Q: A lone phenylalanine stands out in this site, on a strand studded with glutamates. The target is a bacterial DPH-type MB domain-containing protein, and the binder is an antibody Fv.

Target sequence: MNIVYDSDLSDELKPSVEEVIKESITEPCSCGCDEIYVSIQDGNKIDVKCYDCGTSYFELEVEIEEEEIAT

Starting Fv: VH: EVQLQESGPGLVQPSQSLSITCTVSGFSLTKNNVHWVRQSPGKGLEWLGVIFSVGLRTYNAAFISRLSISKDNSKSQVFFKMNSLQTNDTAIYFCVRSEKGERELDYWGQGTLVTVSA VL: DVLMTQTPLSLPVSLGDQASISCRSSQTLRDSNGNYLLEWYLQKPGQSPKLLIYKASNRFSGVPDRFSGSGSGTDFTLKISRVEAADLGVYYCFQSLKLPPTFGGGTKLEIK

How should I read the results?

A: Every structure, and every gain, loss or tie, is computed rather than measured. H: and L: mark the antibody's heavy and light chains, numbered sequentially along each, and residues without a prefix belong to the target. The site spans a helix (S16 to S24), a loop (I25 to P28) and that strand (Y57 to V62). Each mutant is built on the current lead and compared with it, beginning with the starting Fv.

Q: Take H:F52M/H:Y59K/L:L97T. In CDR-H2, H:F52 rests on V20 and E23, and H:Y59 hydrogen-bonds to E61. In CDR-L3, L:L97 lies against E27. What happens?

A: The modelled interface deteriorates sharply, and no reliable pose emerges. Losing two aromatic rings may remove shape complementarity, but the three effects cannot be separated.

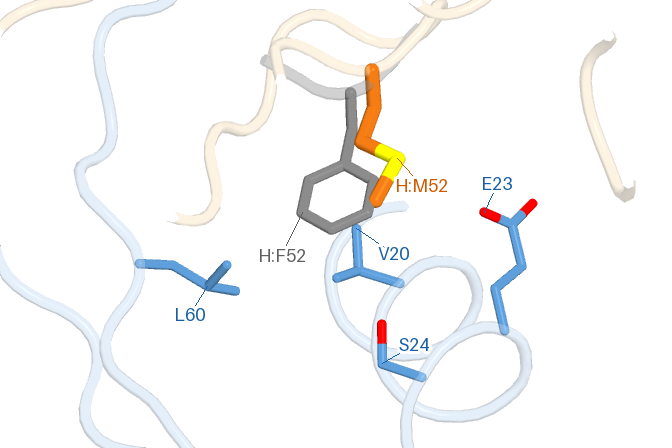
H:F52M near V20, E23, S24 and L60, with the old side chain gray, the new one orange and target residues blue. Here and below, any dashes link polar atoms that lie close in one sampled model; the text counts only contacts that most of the models share.

Q: What about H:K100R/L:S32P? H:K100 in CDR-H3 packs and forms a salt bridge with E19, while L:S32 in CDR-L1 hydrogen-bonds to the T26 backbone.

A: This is predicted to destabilize the complex. Arginine keeps the salt bridge but not the packing. Proline touches T26 and E27 without hydrogen bonding, and H:R103 loses its bond to T26. Proline's lack of a backbone NH may contribute.

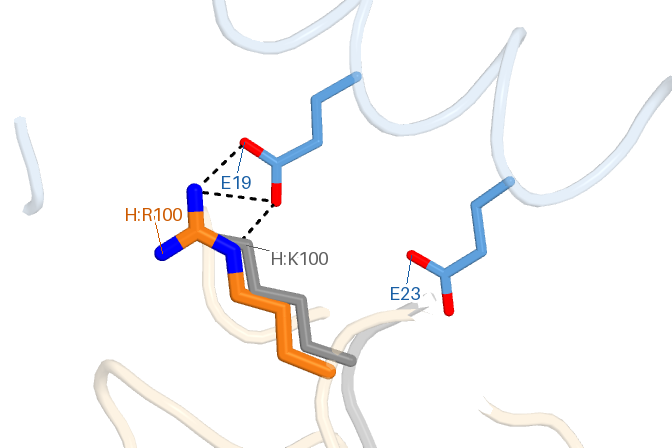
H:K100R beside E19 and E23.

Q: H:R57 pairs its backbone with E61 and forms salt bridges with E61 and E63. L:R30 only grazes E27. How does H:R57L/L:R30T fare?

A: The modelled interface deteriorates. Leucine preserves the backbone pairing and packing, and H:S70 now touches E63, but the salt bridges and the H:Y59 bond to E61 disappear. Lost positive charge beside an acidic strand is the likely cost.

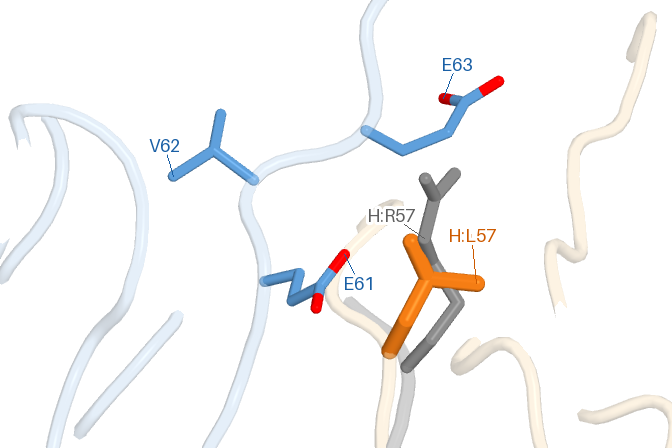
H:R57L with E61, V62 and E63.

Q: H:R57H/L:D31A/L:S32P replaces that same arginine, along with L:D31, which brushes T26, and the serine bonded to T26. What follows?

A: A large destabilization is predicted, with no dependable pose. Histidine is shorter than arginine and mostly neutral, and proline cannot donate a backbone hydrogen bond, so both the strand and loop contacts may suffer.

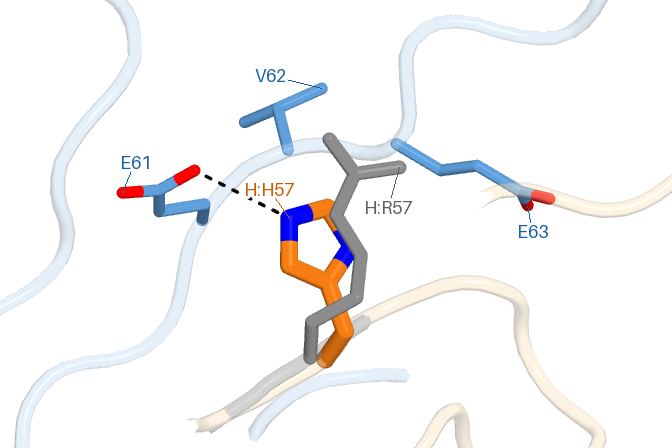
H:R57H with E61, V62 and E63.

Q: H:L56 nestles among S16, V17, V20, L60 and V62, between helix and strand. H:T58 hydrogen-bonds to the E59 backbone. What does H:L56I/H:T58D do?

A: It makes the modelled interface deteriorate badly. Isoleucine no longer reaches V62, and aspartate touches F58 and L60 without the hydrogen bond. A carboxylate probably sits poorly against these hydrophobic residues, though isoleucine's different branching may also matter.

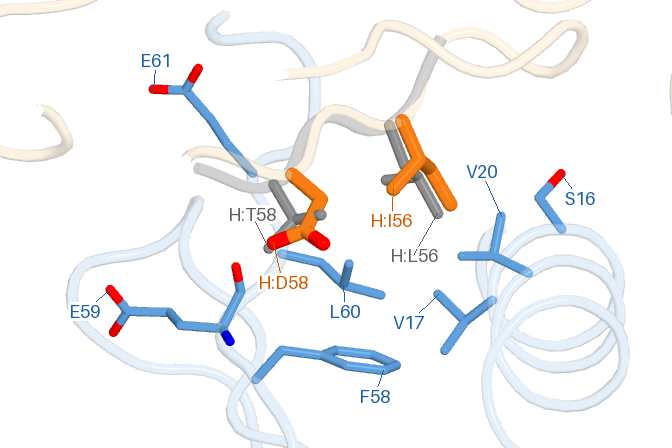
H:L56I/H:T58D among S16, V17, V20 and the strand from F58 to E61.

Q: And H:I51M/H:R57Q/L:L97A? H:I51 scarcely meets E63, H:R57 bridges to E61 and E63, and L:L97 leans on E27.

A: The complex is predicted to be strongly destabilized, and its pose is uncertain. Glutamine cannot form salt bridges and alanine offers little packing surface. Either could contribute.

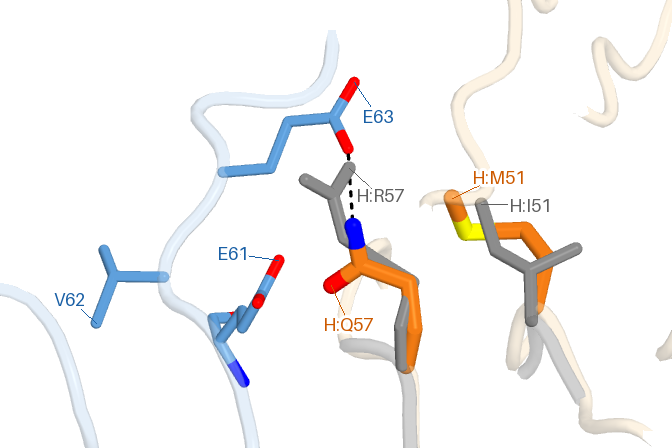
H:R57Q and H:I51M near E61, V62 and E63.

Q: H:F52E/H:T58N changes the ring on V20 and E23, and the threonine bonded to E59. What is the prediction?

A: Severe deterioration of the modelled interface, without a trustworthy pose. Glutamate would put negative charge beside hydrophobic V20 and acidic E23, a plausible penalty, although the asparagine's share is unknown.

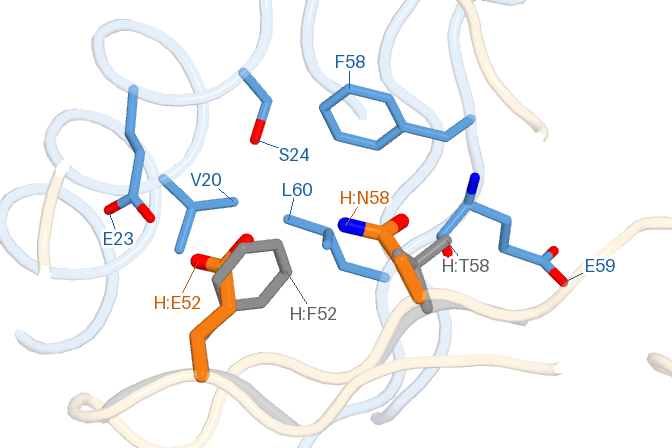
H:F52E/H:T58N laid onto the lead's pose, near V20, E23, S24, F58, E59 and L60.

Q: H:N33 in CDR-H1 hydrogen-bonds to E23, L:S32 bonds to T26, and L:L97 contacts E27. How does H:N33H/L:S32N/L:L97F compare?

A: It is predicted to stabilize the complex and becomes the current lead. Histidine keeps the E23 bond and adds packing there. Asparagine keeps the T26 bonds while lying against T26 and E27. Phenylalanine still covers E27, though L:K98 loses its packing on that residue. Adding surface while preserving hydrogen bonds probably helps, but the credit belongs to the set.

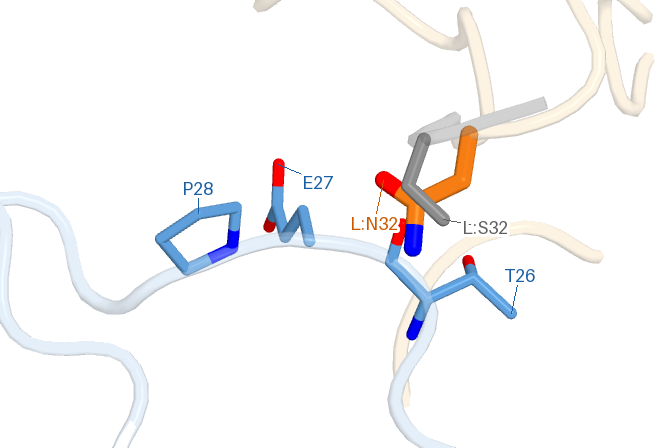
L:S32N beside T26, E27 and P28.

Q: H:H33Q/L:N32R/L:F97L revisits those positions, which now engage E23, T26 and E27. What results?

A: The modelled interface deteriorates. Glutamine hardly reaches E23, and the H:G101 backbone loses its bond to E23 too. Arginine keeps the T26 bonds and adds a bond to the E27 backbone and a salt bridge with D34, while leucine still touches E27. The looser hold on E23 may outweigh those additions.

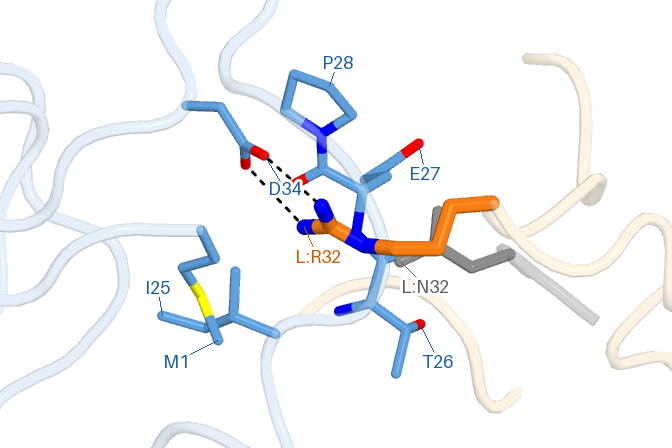
L:N32R with the loop from I25 to P28, and D34.

Q: In the current lead, L:K98 only skims E27, and L:P101 has no consistent target contact. What about L:K98R/L:P101Y?

A: Here the modelled interface improves, and both mutations carry forward. Arginine forms a salt bridge with E27, plausibly helped by its reach and broad charged group. Tyrosine makes no lasting target contact, so its contribution is unclear.

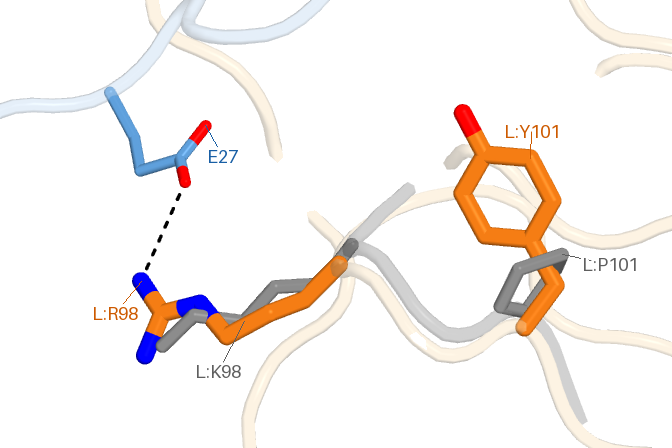
L:K98R and L:P101Y, shown with E27.

Q: H:V54 in CDR-H2 sits against S16 on the helix. What does H:V54Y do alone?

A: It is predicted to destabilize the complex. Tyrosine spreads over S16, E19 and V20, but H:K100 loses its salt bridge with E19 and H:H33 its packing on E23. The ring seems to win contacts at the expense of its neighbors.

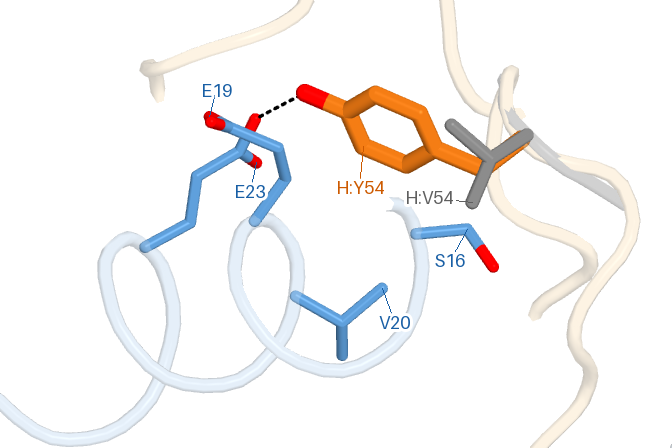
H:V54Y against S16, E19, V20 and E23.

Q: L:L99 in CDR-L3 packs against F58, the site's phenylalanine. And L:L99F?

A: With this single mutation the modelled interface improves, giving a new lead. The ring retains F58 and also reaches S24, probably filling the space between strand and helix better than leucine does.

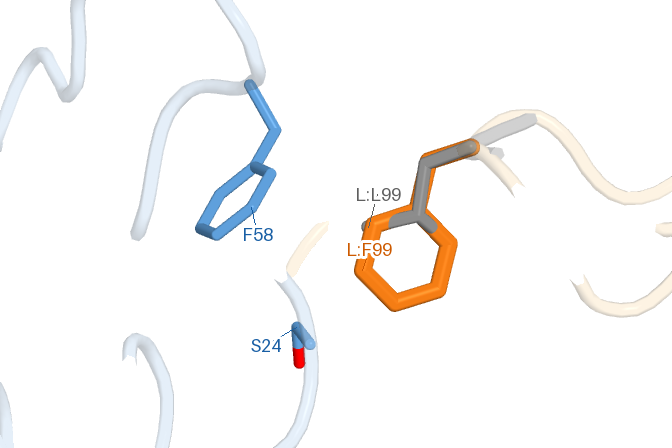
L:L99F with S24 and F58.

Q: H:F52 now packs on V20. H:F52Y adds a hydroxyl to its ring. How does that fare?

A: It is predicted to destabilize the complex greatly. Tyrosine keeps V20 and hydrogen-bonds to S24, and H:L56 gains contact with L60, so the contacts do not explain the loss. Burying a hydroxyl in a snug hydrophobic spot may cost more than the bond returns.

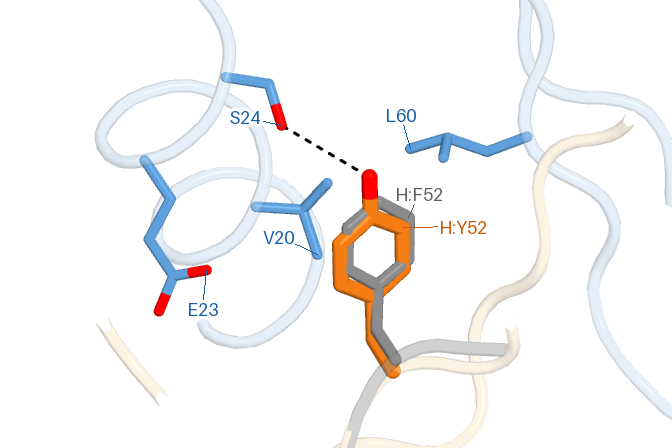
H:F52Y among V20, E23, S24 and L60.

Q: H:S53 lies at the fringe of E19, and H:R57 holds its salt bridges with E61 and E63. What comes of H:S53Y/H:R57Y?

A: The modelled interface deteriorates steeply. H:Y53 hydrogen-bonds to E19 and H:Y57 to E61, with the backbone pairing intact, and new contacts appear at E59, L60 and E63. However, the salt bridges at H:57 vanish, as does the one between H:K100 and E19. Neutral hydrogen bonds appear to be poor substitutes for these charge pairs.

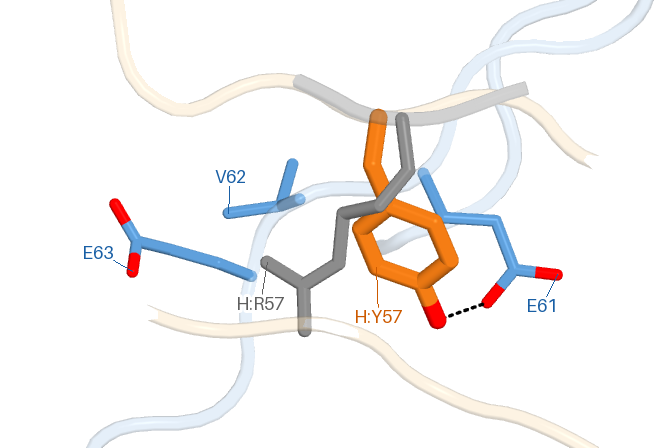
H:R57Y with E61, V62 and E63.

Q: H:R57E/H:T58N/L:F97L alters the partners of E61 and E63, of the E59 backbone, and of E27. What is expected?

A: A major destabilization is predicted, and the Fv finds no convincing pose. Glutamate at H:57 would face the glutamates that arginine attracts, so repulsion is a likely factor, though not an isolated one.

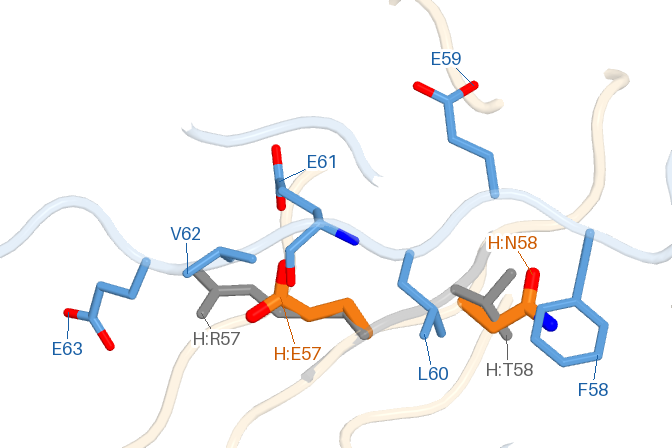
H:R57E/H:T58N laid onto the lead's pose, along the target from F58 to E63.

Q: L:D31 makes only glancing contact with T26, and L:R98 has its salt bridge with E27. How about L:D31L/L:R98P?

A: The pair is predicted to destabilize the complex. Leucine packs on E27, but proline gives up the salt bridge. L:N32 trades its backbone pairing and packing with T26 for a bond to E27, and H:R103 loses its T26 bond. The hold on the loop appears to slip as well as lose a charge pair.

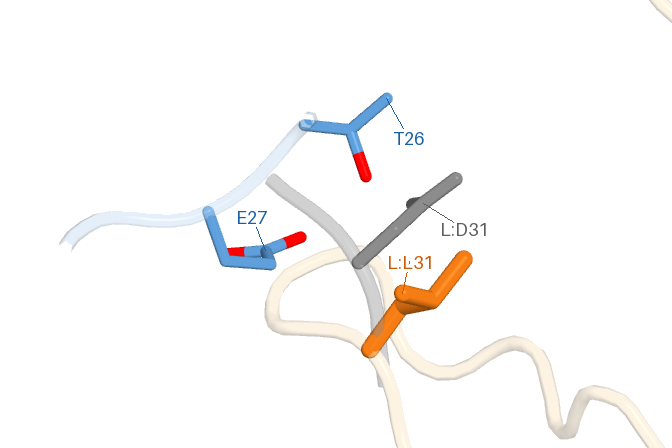
L:D31L beside T26 and E27.

Q: H:L56 now touches S16, V17 and V62, H:Y59 bonds to E61, and L:F99 spans S24 and F58. What does H:L56I/H:Y59L/L:F99L give?

A: The modelled interface deteriorates heavily. Isoleucine adds V20 and L60 to its contacts, but H:L59 loses the hydrogen bond and nearly all contact with E61, and L:L99 retreats from S24. The change at L:99 undoes a known predicted gain, and losing the tyrosine probably adds to the cost.

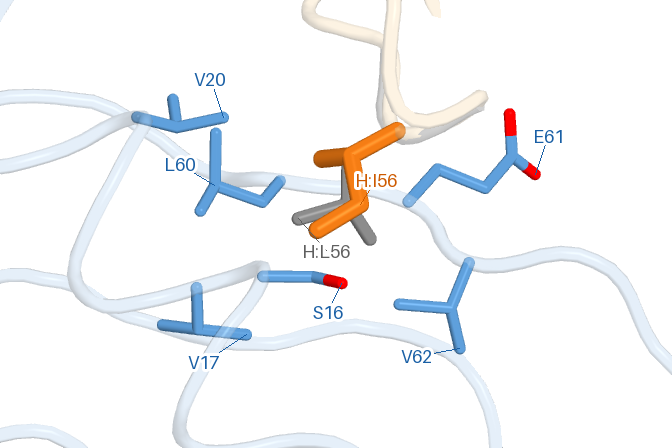
H:L56I among S16, V17, V20, L60, E61 and V62.

Q: Consider H:L56K/H:E99K/H:R103L. H:L56 occupies its spot by V17 and V62, and H:E99 just brushes E23. H:R103 packs on S24 and hydrogen-bonds to T26 and the backbones of E23 and S24. What happens?

A: The complex is predicted to be greatly destabilized, with no credible pose. Lysine at H:56 would push a charge among hydrophobic residues, and leucine cannot make the arginine's side-chain hydrogen bonds. Extra positive charge may help only where it meets a suitable partner.

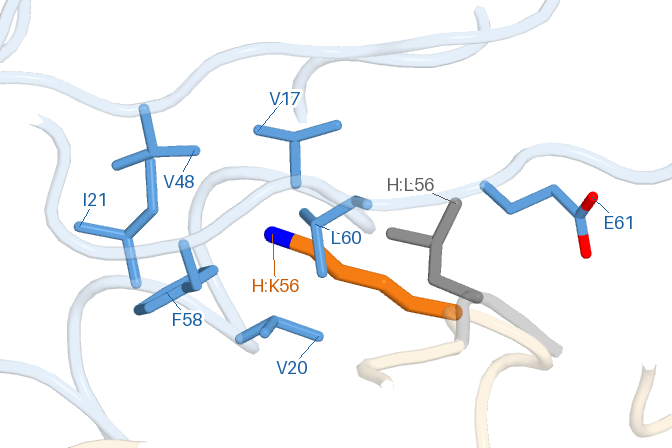
H:L56K laid onto the lead's pose, near V17, V20, I21, V48, F58 and L60.

Q: Which design is best overall?

A: The lead carrying H:N33H/L:S32N/L:L97F/L:K98R/L:L99F/L:P101Y. Its modelled interface is confidently placed and greatly improved over the start.

Final Fv: VH: EVQLQESGPGLVQPSQSLSITCTVSGFSLTKNHVHWVRQSPGKGLEWLGVIFSVGLRTYNAAFISRLSISKDNSKSQVFFKMNSLQTNDTAIYFCVRSEKGERELDYWGQGTLVTVSA VL: DVLMTQTPLSLPVSLGDQASISCRSSQTLRDNNGNYLLEWYLQKPGQSPKLLIYKASNRFSGVPDRFSGSGSGTDFTLKISRVEAADLGVYYCFQSFRFPYTFGGGTKLEIK

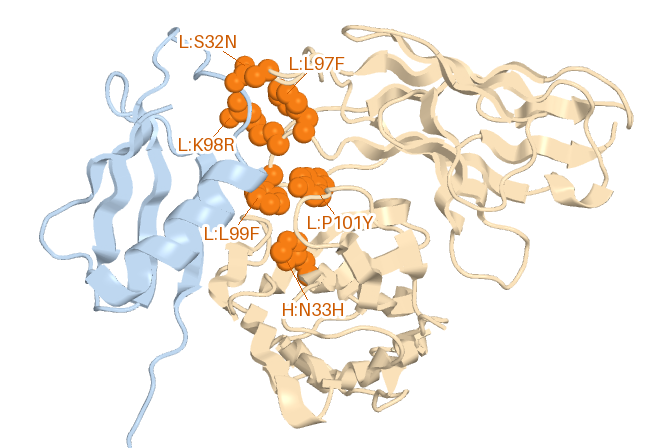
The whole final complex, with the target pale blue, the binder pale orange and side chains that differ from the start as orange spheres.

Q: What does this target want from a binder?

A: The predictions favor a hydrophobic core ringed by positive charges and hydrogen-bond donors. The core has H:F52 on V20, H:L56 between helix and strand, compact H:V54 at S16, and aromatic L:F99 across S24 and F58. Around it, H:R57 pairs with E61 and E63, H:K100 with E19, and L:R98 with E27, where L:F97 also packs. Hydrogen bonds run from H:T58 and H:Y59 to the strand, from H:H33 and H:G101 to E23, from H:R103 to the helix end and T26, and from L:N32 to the T26 backbone.

Single mutations support phenylalanine at L:99 and argue against tyrosine at H:52 or H:54. Less certainly, since they come from combined mutations, the predictions disfavor replacing H:R57 or H:T58, putting charge into the core, and placing proline at L:32 or L:98. They favor added contact where the existing salt bridges and hydrogen bonds survive.